# Side-chain swaps in a minibinder for MsrA

The target is peptide methionine sulfoxide reductase MsrA from Vesicomyosocius okutanii subsp. Calyptogena okutanii.

Target sequence: MQTAYFSGGCFWCVEAIFQRIVGIIKLTSGYCNGNTSNPTYQDICLGVTGHAEVVKIEFDEFKISFKVLLDIFFEIHNPTTLNQQGNDRGTQYRSAIFYINNKQQLQAINMINLMSDNIVTQVTKLDCFYPAEDYHQNYFNNNLSKPYCQMLIRPKLDKYFSQ

Starting binder sequence: MKKFKDLSPDGRLLVHEIFMANFGQMASLIKKQYTKKGGDPYALVDRLEKGDEDALEIFLELMMENVEDLSSDIADVVKKQFMQ

Predicted structure:
Amino acid sequence: MQTAYFSGGCFWCVEAIFQRIVGIIKLTSGYCNGNTSNPTYQDICLGVTGHAEVVKIEFDEFKISFKVLLDIFFEIHNPTTLNQQGNDRGTQYRSAIFYINNKQQLQAINMINLMSDNIVTQVTKLDCFYPAEDYHQNYFNNNLSKPYCQMLIRPKLDKYFSQ
Amino acid sequence: MKKFKDLSPDGRLLVHEIFMANFGQMASLIKKQYTKKGGDPYALVDRLEKGDEDALEIFLELMMENVEDLSSDIADVVKKQFMQ
């Protein structure tokens, strides 16, 4: 069993897609890599600028590889813009891979190098991970009829899985 | 541009869900833009987490006023649902 950490927009959306992939064991939505080396829960909740919304992905490496997870990650979000109007450090539309070992770092860098020059994805060492509140976990499956799930999440699922 | 009070029940819920789904992004937006208006961004974030309707009205206005600073998915929804 291995673990990966990806940031690519709304973590409800990232969770919904990855939880439907064969080989995924467990997903936890949370926050990581803020501007401090030891952020308190209050710092995260009260607007510590710079932390990323992230999905922790526990997966069976004999069923699915980290390279395949990277392929999925780059397919399901736009890695070419930060929505950055904002060179502002406070905007967190980050495309990021938070590696936990050198193998993940090299695999991520190698994949990015094979892609276009417009890729802005950060490849950064995981600092610390804080789980988000229970309300955020498994949101899509628990809230299928809600407008966000219907208007934002469902179209992404339909685009990725079927079409 | 639509006002929060004029939205359907689903439209009002969508505003709250956008905040809850994108807490870090929206907290950063509020800290930057609401402070410029003389508001207390931490109080607003706290009220938004609780679903306070006056806070949701303020948040909707902040999103529409700063739509180009939002992520593309959120900007598209804000434009289509609240600005057309």

All structures and binding outcomes here are computed predictions, and none has been measured.

## The binder's first three helices

Problem: Binder Leu14 rests on target Pro147 and Tyr148, Ala21 on target Trp12 and Tyr148, and Phe23 on target Cys45, with a backbone hydrogen bond to target Glu53. If the binder carried p.Leu14Ile, p.Ala21Arg and p.Phe23Met, would binding get stronger?

Solution: No, it is predicted to weaken greatly, and no reliable pose emerges. Arginine may not fit where alanine meets two aromatic rings, but the swaps cannot be judged separately.

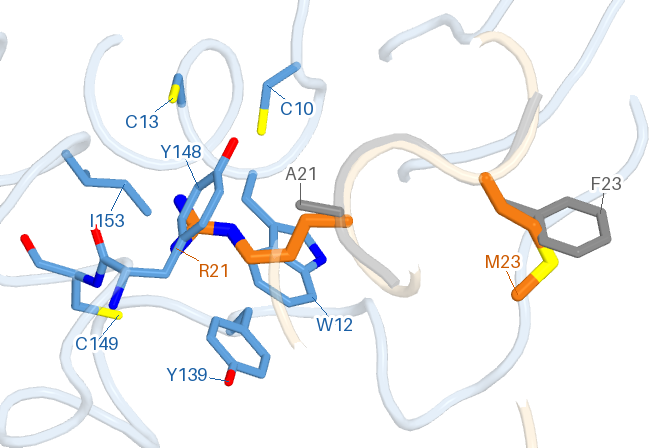
Swaps p.Ala21Arg and p.Phe23Met overlaid on the earlier pose near target Trp12 and Tyr148, with old side chains gray, new ones orange and target residues blue. Each close-up shows one of several predicted models, with close polar atoms joined by dashes; the discussion ignores those that don't recur across predictions.

Problem: Binder Phe23 meets target Cys45 and Glu53, Tyr42 lies against target Leu46, and Asp46 has no lasting contact. Is the variant with p.Phe23Pro, p.Tyr42Arg and p.Asp46Ala likely to gain or lose affinity?

Solution: A large gain is predicted, making this the running best. Pro23 nestles against target Tyr41 and Glu53, Arg42 keeps target Leu46, and Ala46 grazes target Gln42. Binder Phe19 and Met20 also gain contact with target Tyr41. Proline may steady the start of helix 2, though the credit belongs to the set.

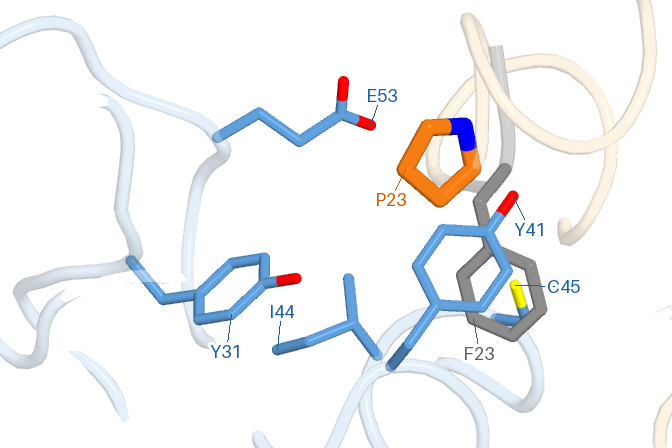
Swap p.Phe23Pro beside target Tyr41, Cys45 and Glu53.

Problem: Binder Glu17 hydrogen-bonds to the target's Tyr139 and Tyr148 backbone, Met20 touches target Trp12, Tyr41 and Tyr135, and Glu49 touches target Tyr41. Is a variant with p.Glu17Leu, p.Met20Ile and p.Glu49Val expected to keep, gain or lose binding?

Solution: It is expected to lose heavily, and its placement is uncertain. Leucine's side chain cannot hydrogen-bond, which probably contributes.

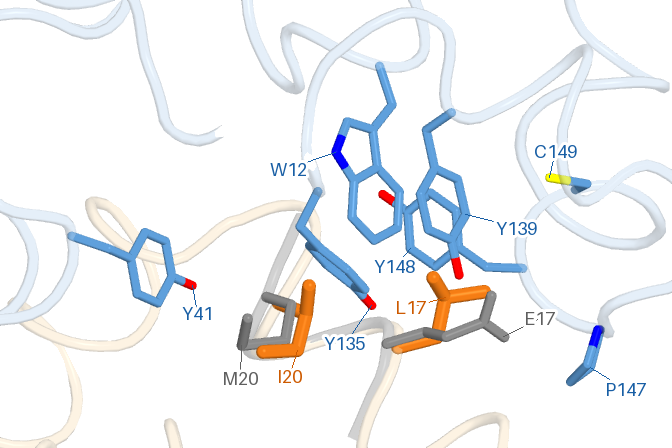
Swaps p.Glu17Leu and p.Met20Ile overlaid on the earlier pose near target Trp12, Tyr41 and Tyr139.

Problem: Binder Glu17 bonds to target Tyr139 and Tyr148, Gln25 has no regular partner, and Asp69 brushes target Gln85. What impact do p.Glu17Ser, p.Gln25His and p.Asp69Leu have on binding strength?

Solution: Predicted strength falls steeply, leaving no trustworthy pose. Serine may be too short to reach glutamate's partners, although the other swaps could also matter.

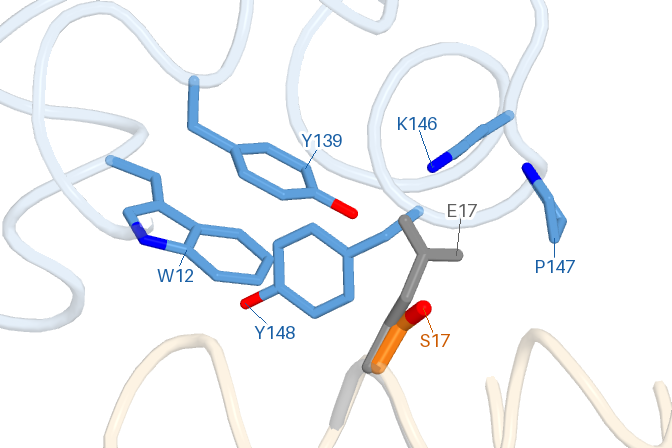
Swap p.Glu17Ser overlaid on the earlier pose near target Tyr139 and Tyr148.

Problem: Binder Ala27 in helix 2 touches target Cys45, and Glu49 in helix 3 touches target Tyr41. Should I expect p.Ala27Gly and p.Glu49Gln to leave binding intact, or change it?

Solution: Expect a change for the better, and both swaps join the running best. Gly27 only skims target Cys45, while Gln49 stays on target Tyr41 and binder Ser71 picks up target Tyr93. These contacts do not clearly explain the gain.

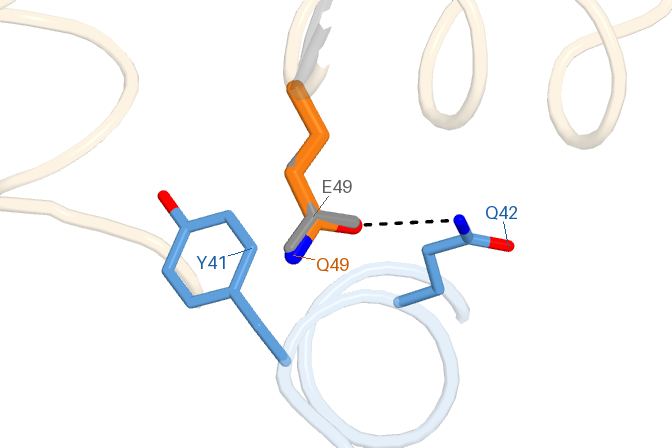
Swap p.Glu49Gln beside target Tyr41 and Gln42.

Problem: Binder Gln49 leans on target Tyr41. If the binder carried the reversal p.Gln49Glu, would binding get stronger?

Solution: No, predicted binding stays about the same, and Gln49 is retained. Glutamate keeps the contact, and its like charge near target Glu133 seems to cost little. This suggests that Gly27 supplies more of the preceding gain.

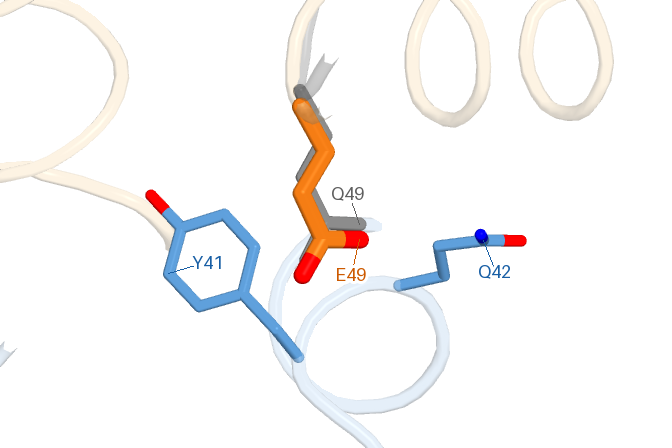
Swap p.Gln49Glu beside target Tyr41 and Gln42.

## Around the target's tyrosines and Met151

Problem: Binder Glu17 bonds to target Tyr139 and Tyr148, while Gln49 meets target Tyr41. Is the variant with p.Glu17Gln and p.Gln49Glu likely to gain or lose affinity?

Solution: Likely neither, as computed affinity holds, and the running best stands. Gln17 preserves both hydrogen bonds, and Glu49 adds one to target Gln42. In this setting, reach and hydrogen bonding seem more important at position 17 than charge.

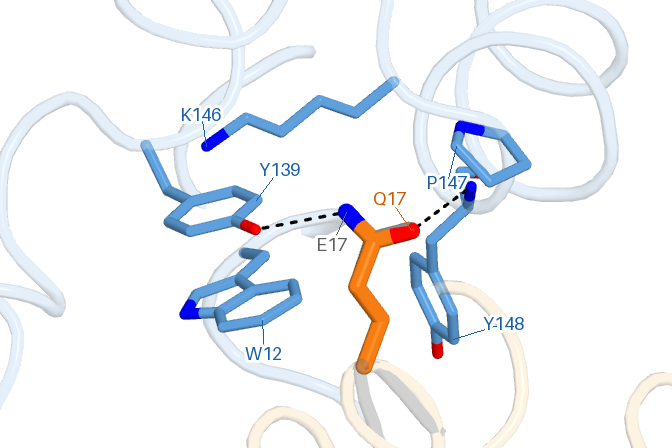
Swap p.Glu17Gln beside target Tyr139 and Tyr148.

Problem: Binder Leu14 in helix 1 covers target Pro147 and Tyr148. Is p.Leu14Phe expected to keep, gain or lose binding?

Solution: It is expected to keep it, and is not carried forward. The ring also reaches target Met151 and Leu152, while target Pro147 trades contact with binder Glu17 for binder Asp10. There seems to be room for a larger hydrophobic group, but little reward.

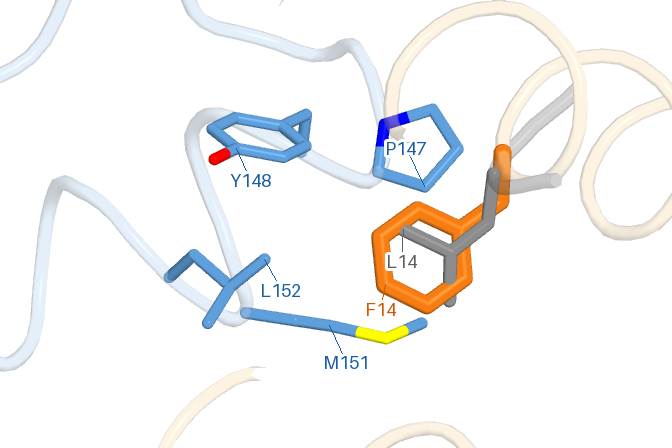
Swap p.Leu14Phe among target Pro147, Tyr148, Met151 and Leu152.

Problem: Binder Gln81 in helix 5 lies against target Met151. How does p.Gln81Glu affect binding strength?

Solution: Modelled strength is essentially unaffected, so Gln81 stays. The similarly shaped glutamate keeps the contact, which probably depends little on charge. A new backbone hydrogen bond between binder Asp69 and target Gln85 brings no evident benefit.

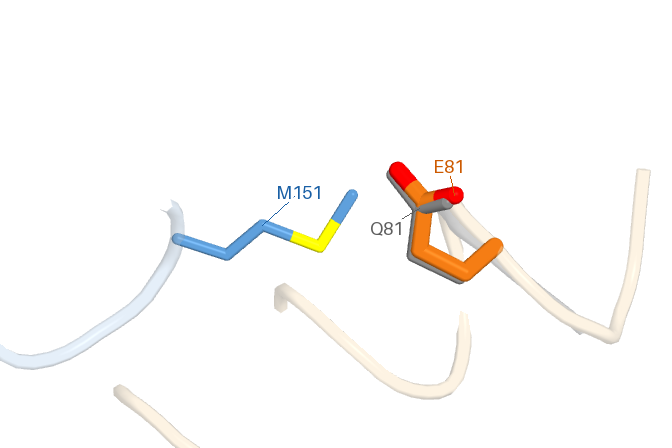
Swap p.Gln81Glu beside target Met151.

Problem: Binder Met20 sits among target Trp12, Tyr41 and Tyr135. Should I expect p.Met20Val to leave binding intact, or change it?

Solution: Expect it to stay intact, with Met20 remaining in the running best. Valine stops packing against target Tyr41 but keeps the backbone hydrogen bond to it and touches the other rings, which apparently suffices.

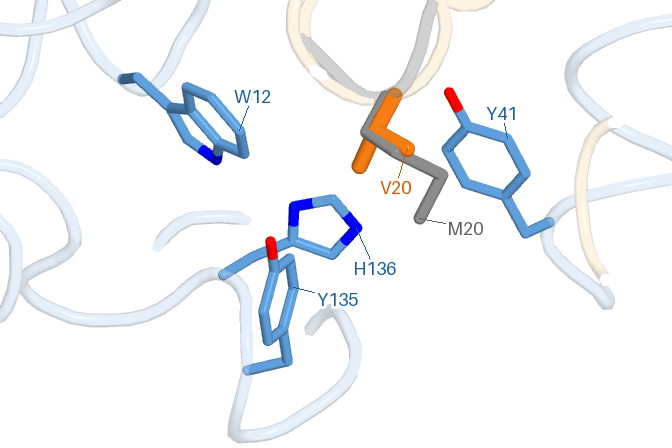
Swap p.Met20Val among target Trp12, Tyr41 and Tyr135.

Problem: Binder Glu17 touches target Pro147 and bonds to target Tyr139 and Tyr148. If the binder carried p.Glu17Leu alone, would binding get stronger?

Solution: No, it is predicted to weaken sharply. Leucine still touches target Tyr148 but makes neither hydrogen bond. Hydrophobic contact seems a poor substitute for satisfying these polar groups.

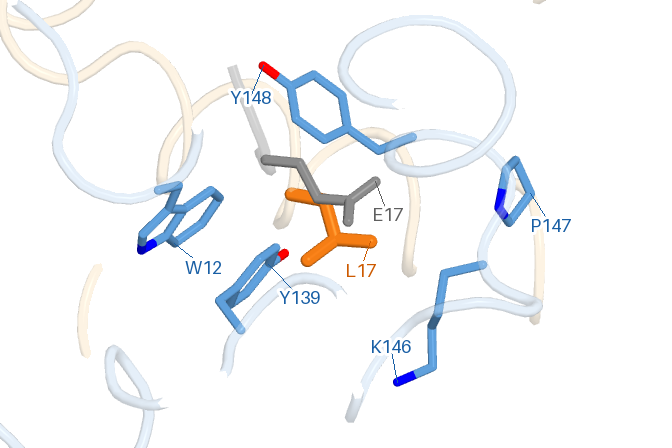
Swap p.Glu17Leu beside target Tyr139, Pro147 and Tyr148.

## The target's Tyr41–Glu53 and Tyr135–Tyr148 stretches

Problem: Binder Phe19 lies across target Tyr41 and Cys45. Is p.Phe19Leu likely to gain or lose affinity?

Solution: Predicted affinity holds, and Phe19 is kept. Leucine gives up that packing but retains its backbone hydrogen bond to target Tyr41, while binder Met20 loses its own. The ring appears dispensable.

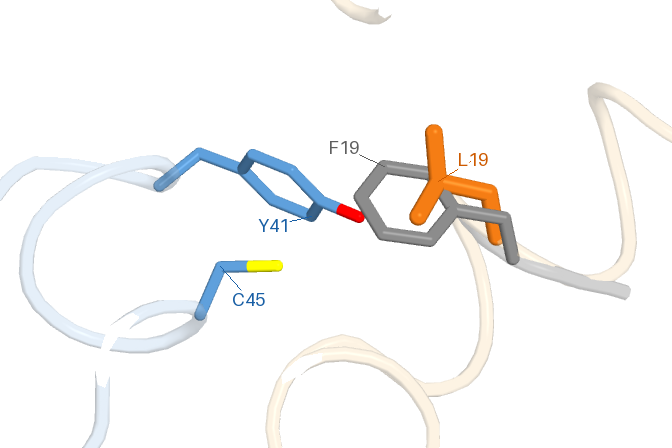
Swap p.Phe19Leu beside target Tyr41 and Cys45.

Problem: Binder Gly27 skims target Cys45, while Lys31 bonds to the backbone of target Leu46 and forms a salt bridge with target Asp88. What do p.Gly27Met and p.Lys31Asn do to binding strength?

Solution: Computed strength drops greatly. Met27 presses on target Cys45 and Leu46, the shorter Asn31 loses both polar links, and binder Phe19 leaves target Cys45. Crowding, the lost links or both could be responsible.

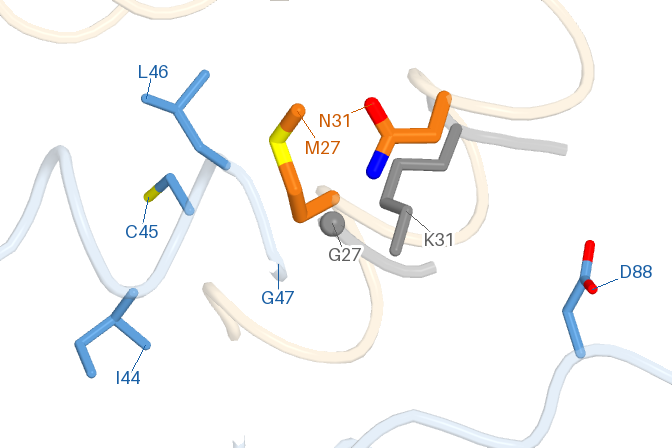
Swaps p.Gly27Met and p.Lys31Asn near target Cys45, Leu46 and Asp88.

Problem: Binder Asp10 grazes target Pro147, and Glu17 bridges target Tyr139 and Tyr148. Should I expect p.Asp10Glu and p.Glu17Asp to change binding?

Solution: Yes, the predicted change is for the worse. Glu10 settles against target Pro147. Asp17 touches target Trp12 and still bonds to target Tyr139, but misses the target's Tyr148 backbone, plausibly because it is one carbon shorter.

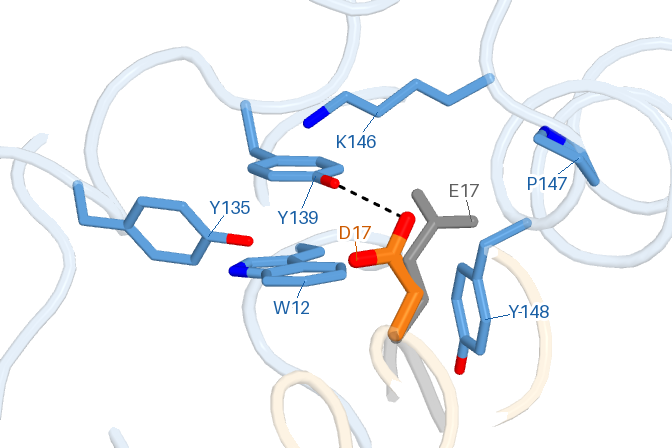
Swap p.Glu17Asp near target Trp12, Tyr139 and Tyr148.

Problem: Binder Glu17 links target Tyr139 and Tyr148, and Ala46 brushes target Gln42. If the binder carried p.Glu17Asp with p.Ala46Leu, would binding get stronger?

Solution: No, modelled binding weakens. Leu46 rests on target Gln42, and Asp17 bonds to target Tyr135 and Tyr139. Both aspartate variants lose the bond to the target's Tyr148 backbone and binder Leu13's contact with target Lys146, pointing to their shared swap.

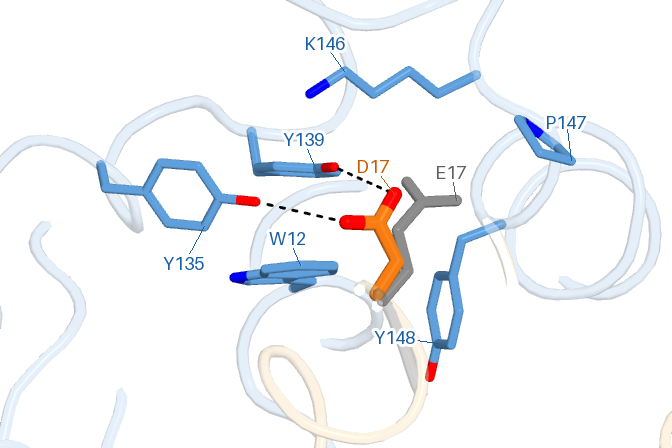
Swap p.Glu17Asp near target Tyr135, Tyr139 and Tyr148.

Problem: Binder Gly24 in helix 2 makes only faint contact with target Glu53, Gly90, Thr91 and Gln92. Is p.Gly24Met likely to gain or lose affinity?

Solution: It is predicted to gain, and becomes the running best. Methionine fits against target Ala52 and Glu53, with a backbone hydrogen bond to the latter. It probably fills space that glycine leaves empty.

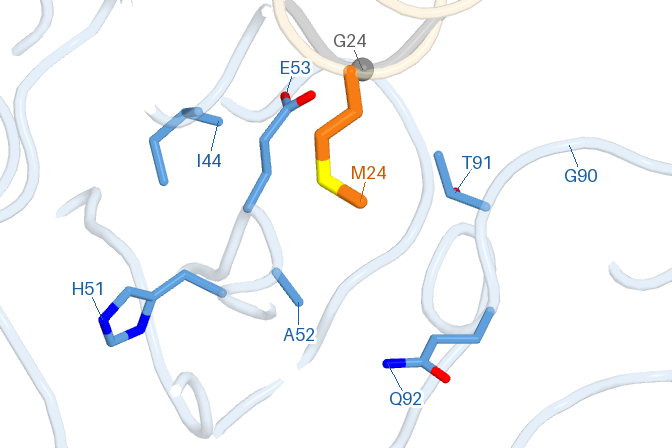
Swap p.Gly24Met near target Ala52, Glu53 and Thr91.

Problem: Binder Glu17 bonds to target Tyr139 and Tyr148, and Val45 touches target Gln42 and Cys45. Is a variant with p.Glu17Gln and p.Val45Ile expected to keep, gain or lose binding?

Solution: A large loss is expected. The binder shifts, leaving Gln17 on target Met151, Ile45 without a steady partner and Met24 away from target Ala52. Since an earlier variant tolerates Gln17, isoleucine's bulk is suspect, though glutamine may behave differently alongside Met24.

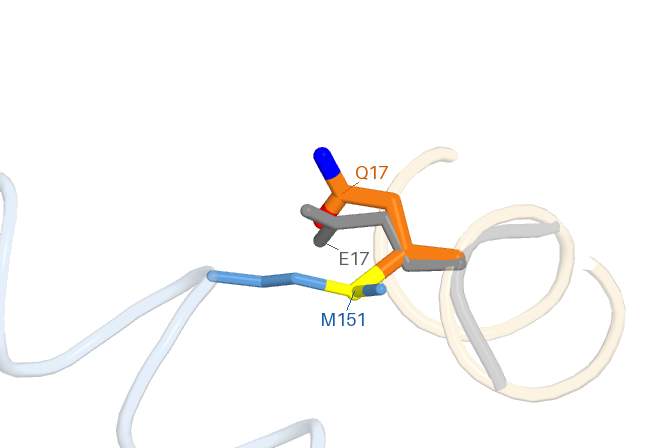
Swap p.Glu17Gln near target Met151, with the old binder overlaid on the variant's pose.

Problem: Binder Glu17 holds target Tyr139 and Tyr148, Val45 meets target Gln42 and Cys45, and Ala46 grazes target Gln42. What is the impact of p.Glu17Leu, p.Val45Asp and p.Ala46Gln?

Solution: Predicted strength decreases sharply, with no dependable pose. Leu17 is damaging even alone, and a charge at valine's packing site may add to the cost.

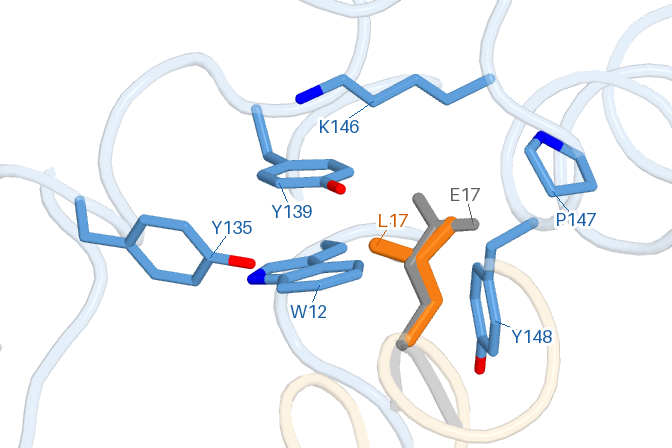
Swap p.Glu17Leu overlaid on the earlier pose near target Tyr139 and Tyr148.

## The whole interface

The best design overall carries p.Phe23Pro, p.Gly24Met, p.Ala27Gly, p.Tyr42Arg, p.Asp46Ala and p.Glu49Gln. It has a confidently modelled interface and is predicted to bind far better than the start.

Final sequence: MKKFKDLSPDGRLLVHEIFMANPMQMGSLIKKQYTKKGGDPRALVARLQKGDEDALEIFLELMMENVEDLSSDIADVVKKQFMQ

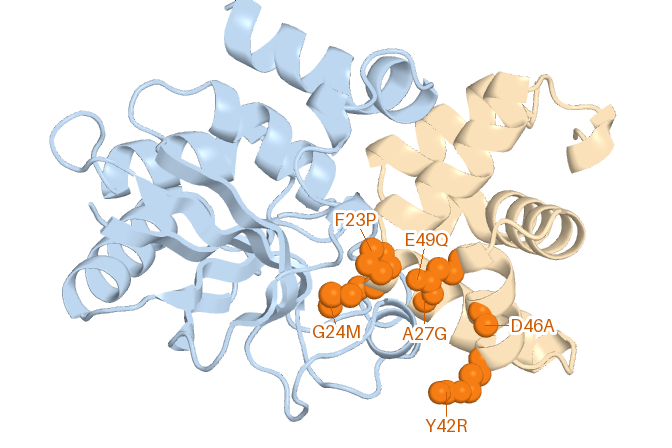
The final complex, with the target pale blue, the binder pale orange and side chains that differ from the start as orange spheres.

On binder helix 1, the predictions favor glutamate at 17, long enough to bond to both target Tyr139 and the target's Tyr148 backbone. Around it they favor hydrophobic residues at 14, 19 and 20, with latitude in size, and probably a small one at 21.

On helices 2 and 3, they favor Met24 against target Ala52 and Glu53, within a combination of Pro23, tiny Gly27, long Lys31, Arg42 and compact Val45 along the target's Tyr41–Leu46 stretch. Binder positions 49 and 81 accept glutamine or glutamate.

They argue most clearly against leucine at binder position 17. With less certainty, because these swaps come in groups, they also disfavor short side chains at 17 or 31, arginine at 21, bulk at 27, and extra bulk or charge at 45.